Redesigning a minibinder against a bacterial SWIM-type domain-containing protein

The target is a bacterial SWIM-type domain-containing protein: MDLPIVVSMNPMLYTDRSGQKWAVSGEHWVEVPDALTLDEVGKYMIVEQRETPAVSRDVRSWQVQGSKGNTYTVTDNGGTWTCTCPGFGWRRKCKHVEAQKNESR

The starting binder has 65 residues: NLEERMRALFSNPEMRRALLNLRLSMRVLRRMLRRAGYSEREVREMVRDFQEQMVDMMEEIVRNQ

Predicted starting complex, target first:
């Protein structure tokens, strides 16, 4: 299986009774290391980009590099900032958005 | 108690999709456990453990908004 896999919903972490940790989203189950935190889950599962309502074509996007060589997209849609990294999916903020905001001002 | 917690999460529009998605995860888990030979009682207990951990995580996300 090629990792990371694409999922439709933010993954969650589950530790089974044997101590094995899993990243879980919908029908997808992937074994992960015990030390994996939710911030690192993007190595195993990436959330498919959610369609946003077409408000305007005045959207700015940047490609940013993750810590493992992955590329994430930071988007500013009329002042609403998003990122494709797993951390943003769960927290509504991440270091990539914060860094891009600072550089754009 | 767990059922009440899930009902509360279900009324939150942001969590409703996550809960529906969780049902898909549980279906796969039951299949895997039954295929591995666990009894129905064991399957129920392990699925409940999974649900509990997931609900804890979802409540933490809501609490930290």
């Amino acid at each position: 299986m090629d990792l990371p896999i694409v999922v439709s919903m933010n993954p969650m972490l589950y530790t089974d009774r044997s101590g094995q940790k899993w990243a879980v989203s919908g029908e997808h189950w992937v074994e992960v290391p015990d030390a994996l935190t939710l911030d690192e889950v993007g190595k195993y599962m990436i959330v498919e980009q959610r369609e946003t309502p077409a408000v305007s074509r005045d959207v700015r996007s940047w490609q940013v590099q993750g810590s493992k060589g992955n590329t994430y997209t930071v988007t500013d849609n009329g002042g609403t900032w998003t990122c494709t990294c797993p951390g943003f999916g769960w927290r509504r903020k991440c270091k990539h958005v914060e860094a891009q905001k600072n550089e754009s001002r | 108690n767990l059922e009440e917690r899930m009902r509360a999460l279900f009324s939150n529009p942001e969590m409703r999709r996550a809960l529906l998605n969780l049902r898909l995860s549980m279906r796969v888990l039951r299949r895997m456990l039954r295929r591995a030979g666990y009894s129905e009682r064991e399957v129920r207990e392990m699925v409940r453990d999974f649900q509990e951990q997931m609900v804890d995580m979802m409540e933490e996300i809501v609490r930290n908004q």

Every structure and outcome here is a computed prediction, and none has been measured in an experiment.

1. Problem: Does A to E at position 18 give a binder at least as good as the starting design? Solution: No, it is predicted to fall short. In the binder's second helix, A18 only grazes target M9. The glutamate reaches target N10 and W90 and hydrogen bonds to N10, but binder S25 loses backbone hydrogen bonds to target G26 and W29. The new contacts may pull the helix into a less favorable position. The starting design stays.

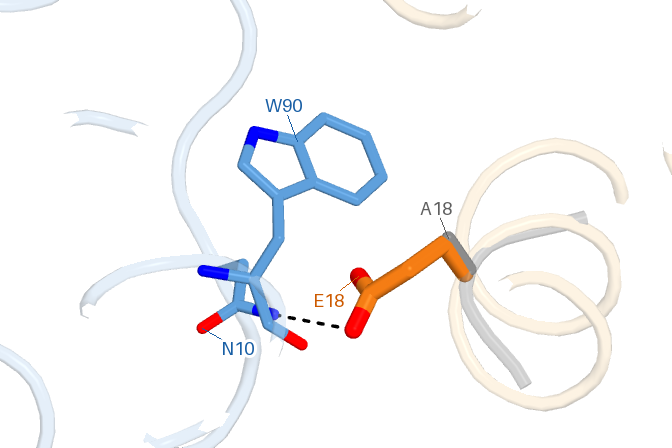
A to E at position 18 beside target N10 and W90, with the old side chain gray, the new one orange and target residues blue. Each close-up shows one of several predicted models, with close polar atoms joined by dashes; the text follows the consensus of the predictions, so the two can differ.

2. Problem: Does Q to E at position 65 make a stronger binder? Solution: No, it is predicted to bind about as well. The binder's last residue has no steady target contact as glutamine, and as glutamate it merely brushes target R91, C94 and K95. Opposite charges probably count for little when they meet so loosely at a chain end. Q65 stays.

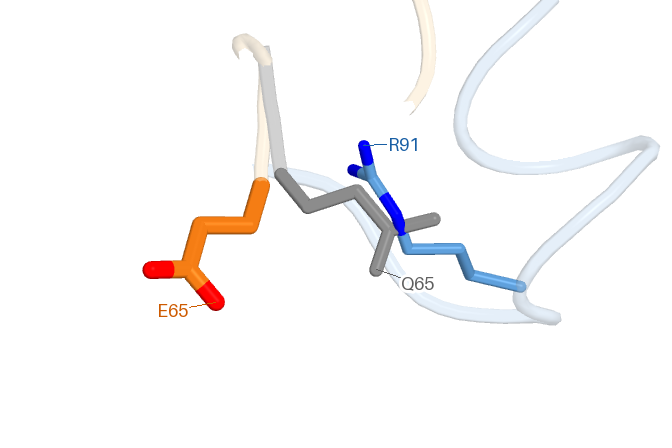
Q to E at position 65, with target R91.

3. Problem: How does E to R at position 42 fare against the best design so far? Solution: It fares far worse in the prediction. Neither side chain at this site in the third helix holds a steady target contact. Elsewhere, binder R17 leaves target M9 and binder S25 loses its backbone hydrogen bonds. Reversing the charge might disturb the binder's own helices, but the local contacts do not explain so large a drop. E42 stays.

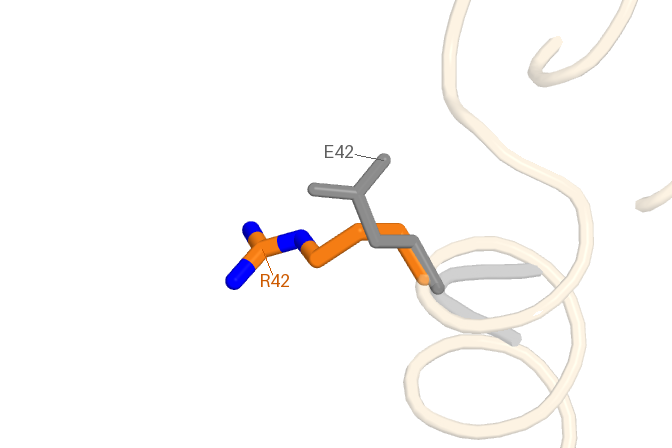
E to R at position 42, with no target residue near enough to draw.

4. Problem: Does S to Y at position 25 make a better or a worse binder? Solution: A far worse one, by prediction. Binder S25, in the second helix, lies against target W29 and hydrogen bonds to the backbone of target G26 through both its side chain and its own backbone. With tyrosine, the binder cannot be placed reliably on the target. The large ring probably has no room where the two backbones come so close. The serine is kept.

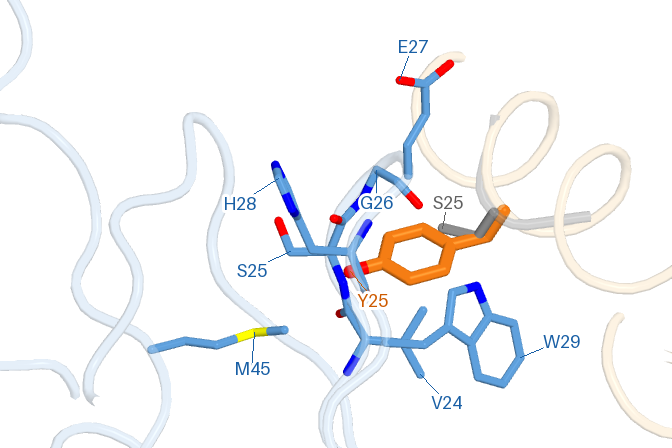
S to Y at binder position 25, among target residues including G26, E27 and W29.

5. Problem: If we make S to T at position 25 and D to T at position 49, do we lose affinity? Solution: Yes, predicted affinity falls sharply. Beforehand, binder S25 hydrogen bonds to target G26, and binder D49, in the third helix, to target Y14. Afterward, no convincing bound arrangement emerges. Threonine's extra methyl group could crowd position 25, or the loss of aspartate could matter, but the two effects cannot be separated. Both substitutions are dropped.

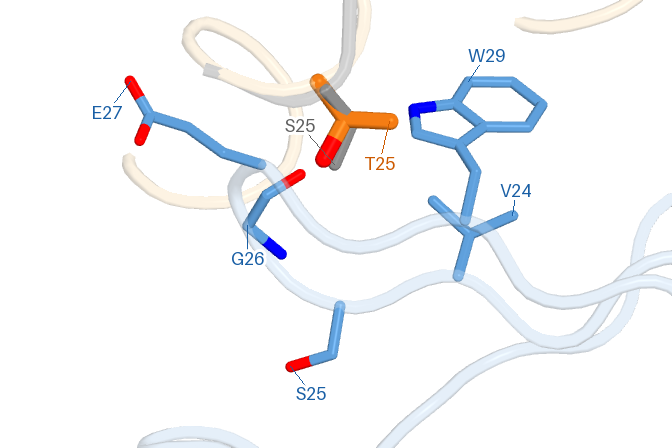
S to T at binder position 25, with target V24, S25, G26, E27 and W29.

6. Problem: How does L to G at position 29 affect the favorability of binding? Solution: It goes down in the model. Binder L29, in the second helix, rests against the broad ring of target W29, which glycine hardly reaches. Binder V28 loses its contact with that ring too. Glycine removes nonpolar surface and tends to loosen helices, and either could account for the decline. L29 stays.

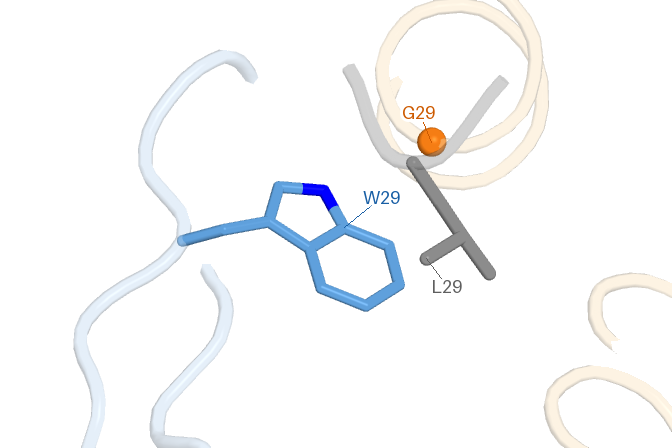
L to G at binder position 29, beside target W29.

7. Problem: Does V to F at position 28 at least equal the best design so far? Solution: Yes, it is predicted to match it. Both side chains reach from the second helix to target E27 and W29. Binder N21 gains a hydrogen bond to target S25, while binder M32 leaves target W29 and binder S25 loses its backbone hydrogen bonds. The larger ring seems to fit without adding any net benefit, so V28 stays.

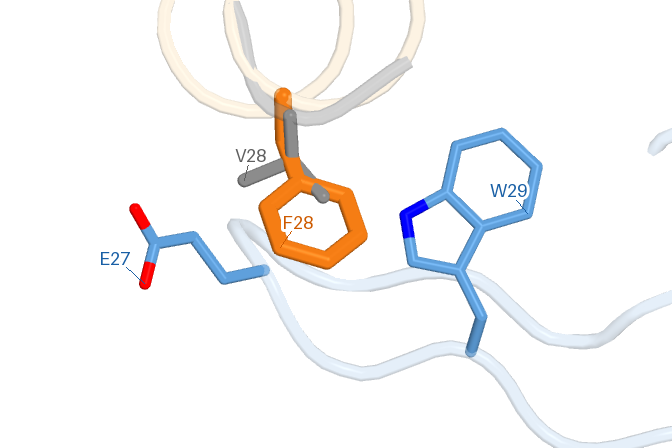
V to F at position 28, with target E27 and W29.

8. Problem: Is the design with F to E at position 50 a stronger binder? Solution: No, it is predicted to be much weaker. Binder F50, in the third helix, nestles against target Y14, V24 and W29, and the glutamate version finds no dependable placement. Burying a charge among these largely nonpolar side chains would be costly, which suggests that the patch needs a hydrophobic partner. F50 is kept.

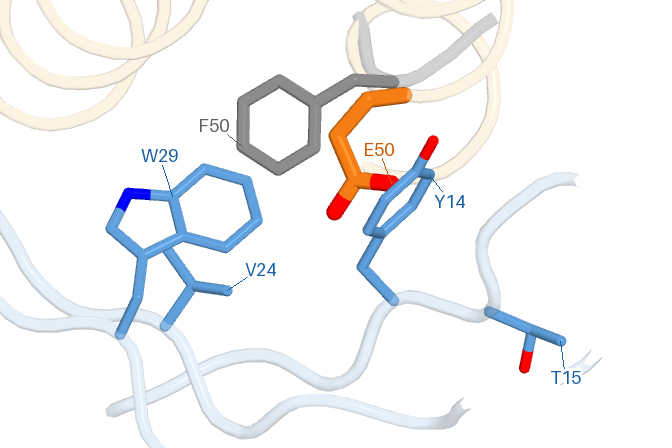
F to E at position 50, with target Y14, T15, V24 and W29.

9. Problem: How does R to G at position 17 compare with the best design so far? Solution: It is predicted to fare far worse. Binder R17, in the second helix, leans on target M9 despite lying near the like charge of target R50. Glycine makes no steady contact, and binder S25 and V28 also lose contacts with target W29. Lost packing and a more flexible helix probably outweigh any relief from repulsion. The arginine stays.

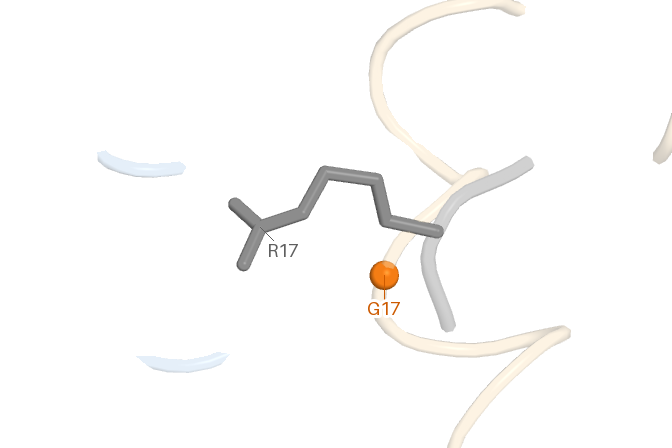
R to G at binder position 17, with no target residue close enough to show.

10. Problem: Does M to N at position 58 turn this into a better or a worse binder? Solution: A better binder, according to the prediction. Binder M58, in the third helix, sits against target M12, whereas asparagine only skims target W90. Binder N21 now takes up contact with target M12 and hydrogen bonds to the backbone of target N10. Binder L20 replaces binder R17 against target M9, though binder S25 loses two hydrogen bonds. The smaller residue may help indirectly, by letting the second helix settle differently. N58 is carried forward.

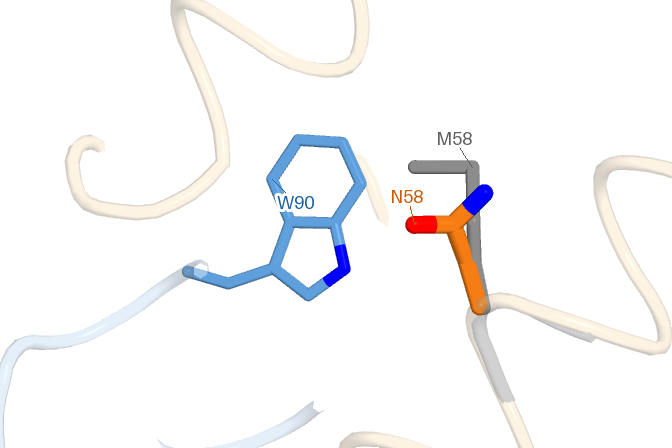
M to N at position 58, with target W90.

11. Problem: If we make I to L at position 61, do we lose affinity? Solution: No, predicted affinity is kept. Near the end of the third helix, binder I61 touches target P86 and W90, while leucine touches target L38 and W90. Trading one nonpolar contact for another appears to be an even exchange. The best design so far keeps I61.

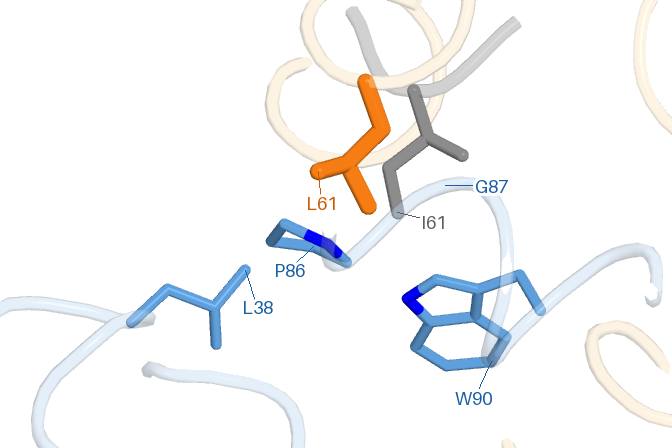
I to L at position 61, with target L38, P86, G87 and W90.

12. Problem: What does M to Q at position 57 do to the favorability of binding? Solution: It goes up in the model. Binder M57, in the third helix, lies against target M12, L13 and L38. Glutamine keeps the first two contacts and adds a hydrogen bond to the backbone of L13, which belongs to a target strand. The likely advantage is a side chain of similar length whose amide tip can pair with an available backbone group. Q57 joins N58 in the best design so far.

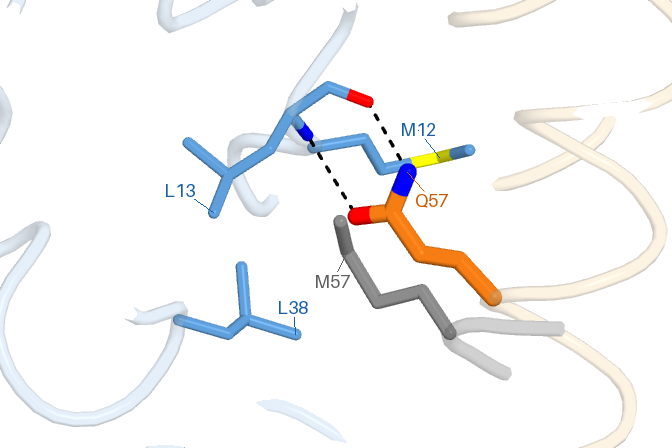
M to Q at position 57, with target M12, L13 and L38.

13. Problem: With Q57 in place, does I to L at position 61 at least equal the best design so far? Solution: Yes, the prediction puts them level. Binder I61 now contacts target L38 and W90, and leucine keeps both while adding target M12. The extra contact brings no clear benefit, suggesting that either hydrophobic shape serves here. I61 stays.

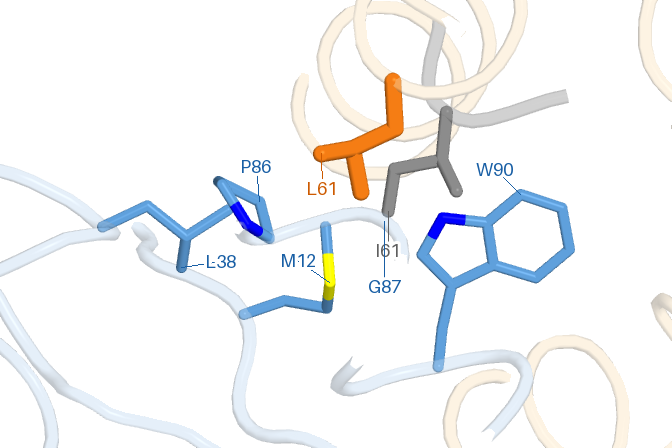
I to L at position 61, with target M12, L38, P86, G87 and W90.

14. Problem: Do E to V at position 14 and E to L at position 45 make a stronger binder? Solution: No, it is expected to bind about as well. Binder E14, in a loop, forms a salt bridge with target R91, and valine has no steady contact there. Position 45, in the third helix, has none before or after. The salt bridge looks dispensable, perhaps because water competes for it, although the two substitutions could offset each other. Neither is kept.

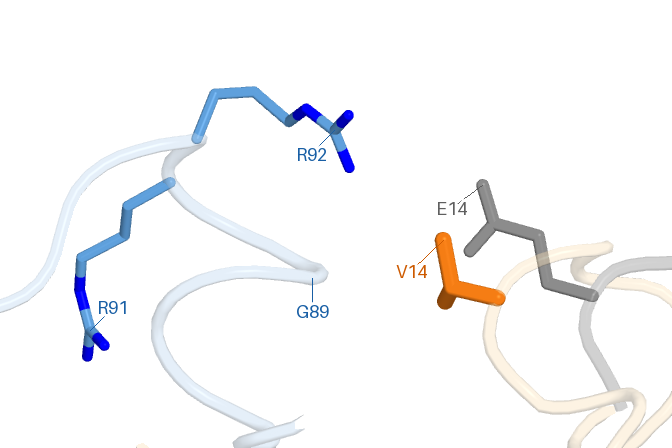
E to V at position 14, with target G89, R91 and R92.

15. Problem: How does V to M at position 62 fare against the best design so far? Solution: About equally, by prediction. Binder V62, late in the third helix, just grazes target R91, and methionine brushes both target W90 and R91. The longer side chain probably buries too little surface at this edge to matter. V62 stays.

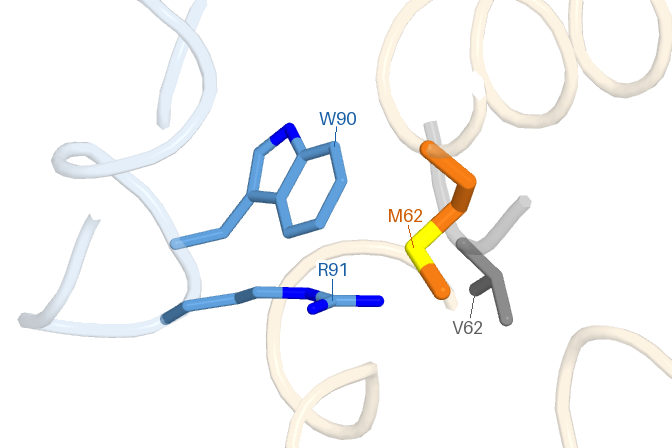
V to M at position 62, with target W90 and R91.

16. Problem: Do A to W at position 18 and I to L at position 61 make a better or a worse binder? Solution: A better one, in the model. Binder position 18 swaps a glancing contact with target W90 for one with target M12, and position 61 keeps target L38 but leaves W90. Binder S25 regains its backbone hydrogen bond with target G26, and binder Q57 reaches target L38. Leucine alone makes little difference in this same background, so the gain seems to need the tryptophan, alone or with L61. Since W18 hardly meets the target, it may act by adjusting how the helices sit. Both are carried forward.

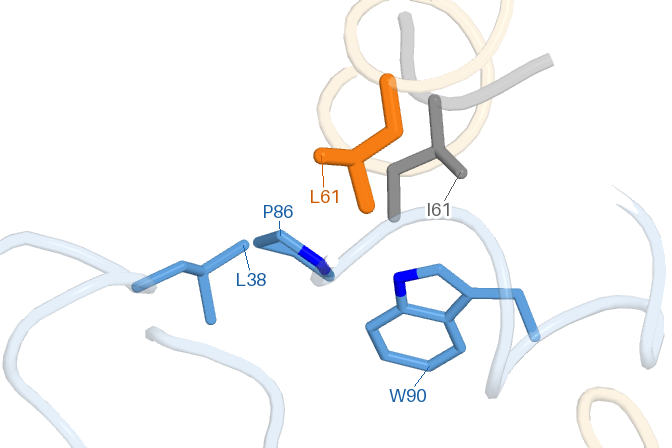
I to L at position 61, with target L38, P86 and W90.

17. Problem: If we make N to T at position 64, do we lose affinity? Solution: No, computed affinity holds. Binder N64, at the end of the third helix, has no steady target contact. The threonine's backbone hydrogen bonds to target K95, while binder Q57 loses touch with target L38. The gain and loss may cancel, and N64 stays.

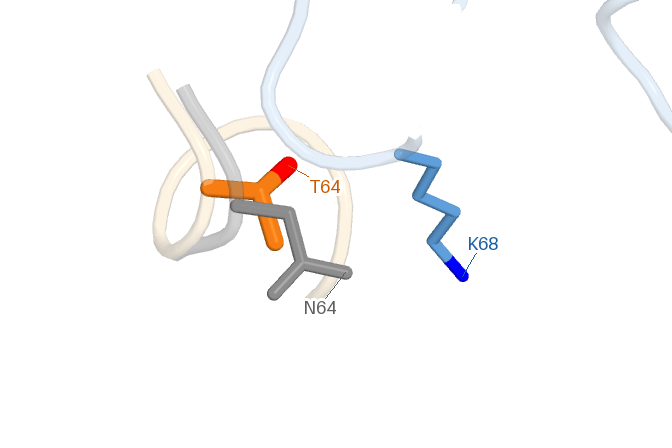
N to T at position 64, with target K68.

The overall best is design 16, which carries W18, Q57, N58 and L61. It is predicted to be far better than the start, and its interface is modelled with confidence.

Its sequence is: NLEERMRALFSNPEMRRWLLNLRLSMRVLRRMLRRAGYSEREVREMVRDFQEQMVDQNEELVRNQ

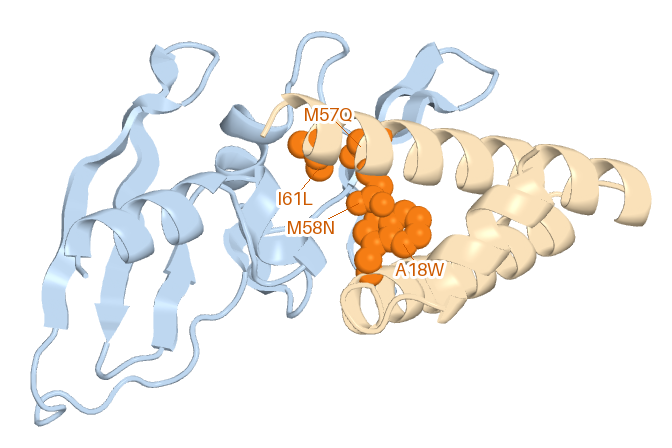
The final complex, with the target pale blue, the binder pale orange and the side chains that differ from the start as orange spheres.

For this target, the predictions favor a binder that covers the nonpolar side chains of its strands and hydrogen bonds to the nearby backbone. On the binder's third helix, that means a large hydrophobic residue such as F50 against target Y14, V24 and W29, with binder M54 on target M12 and Y14, and leucine or isoleucine at position 61 against target L38. Glutamines suit positions 53 and 57, where they reach the backbone of target T15 and L13. Asparagine is preferred to methionine at position 58.

On the second helix, the predictions favor a small serine at position 25, close to target G26, and hydrophobic side chains at positions 28, 29 and 32 around target W29. Binder R17 and N21 hydrogen bond to the target backbone, L20 covers target M9, and R27 pairs with target E27. Tryptophan is favored at position 18, at least alongside L61.

The predictions argue against bulk at binder position 25, glutamate at 18 or 50, glycine at 17 or 29, and arginine at 42. They show little reward for adding loose contacts at the binder's tail.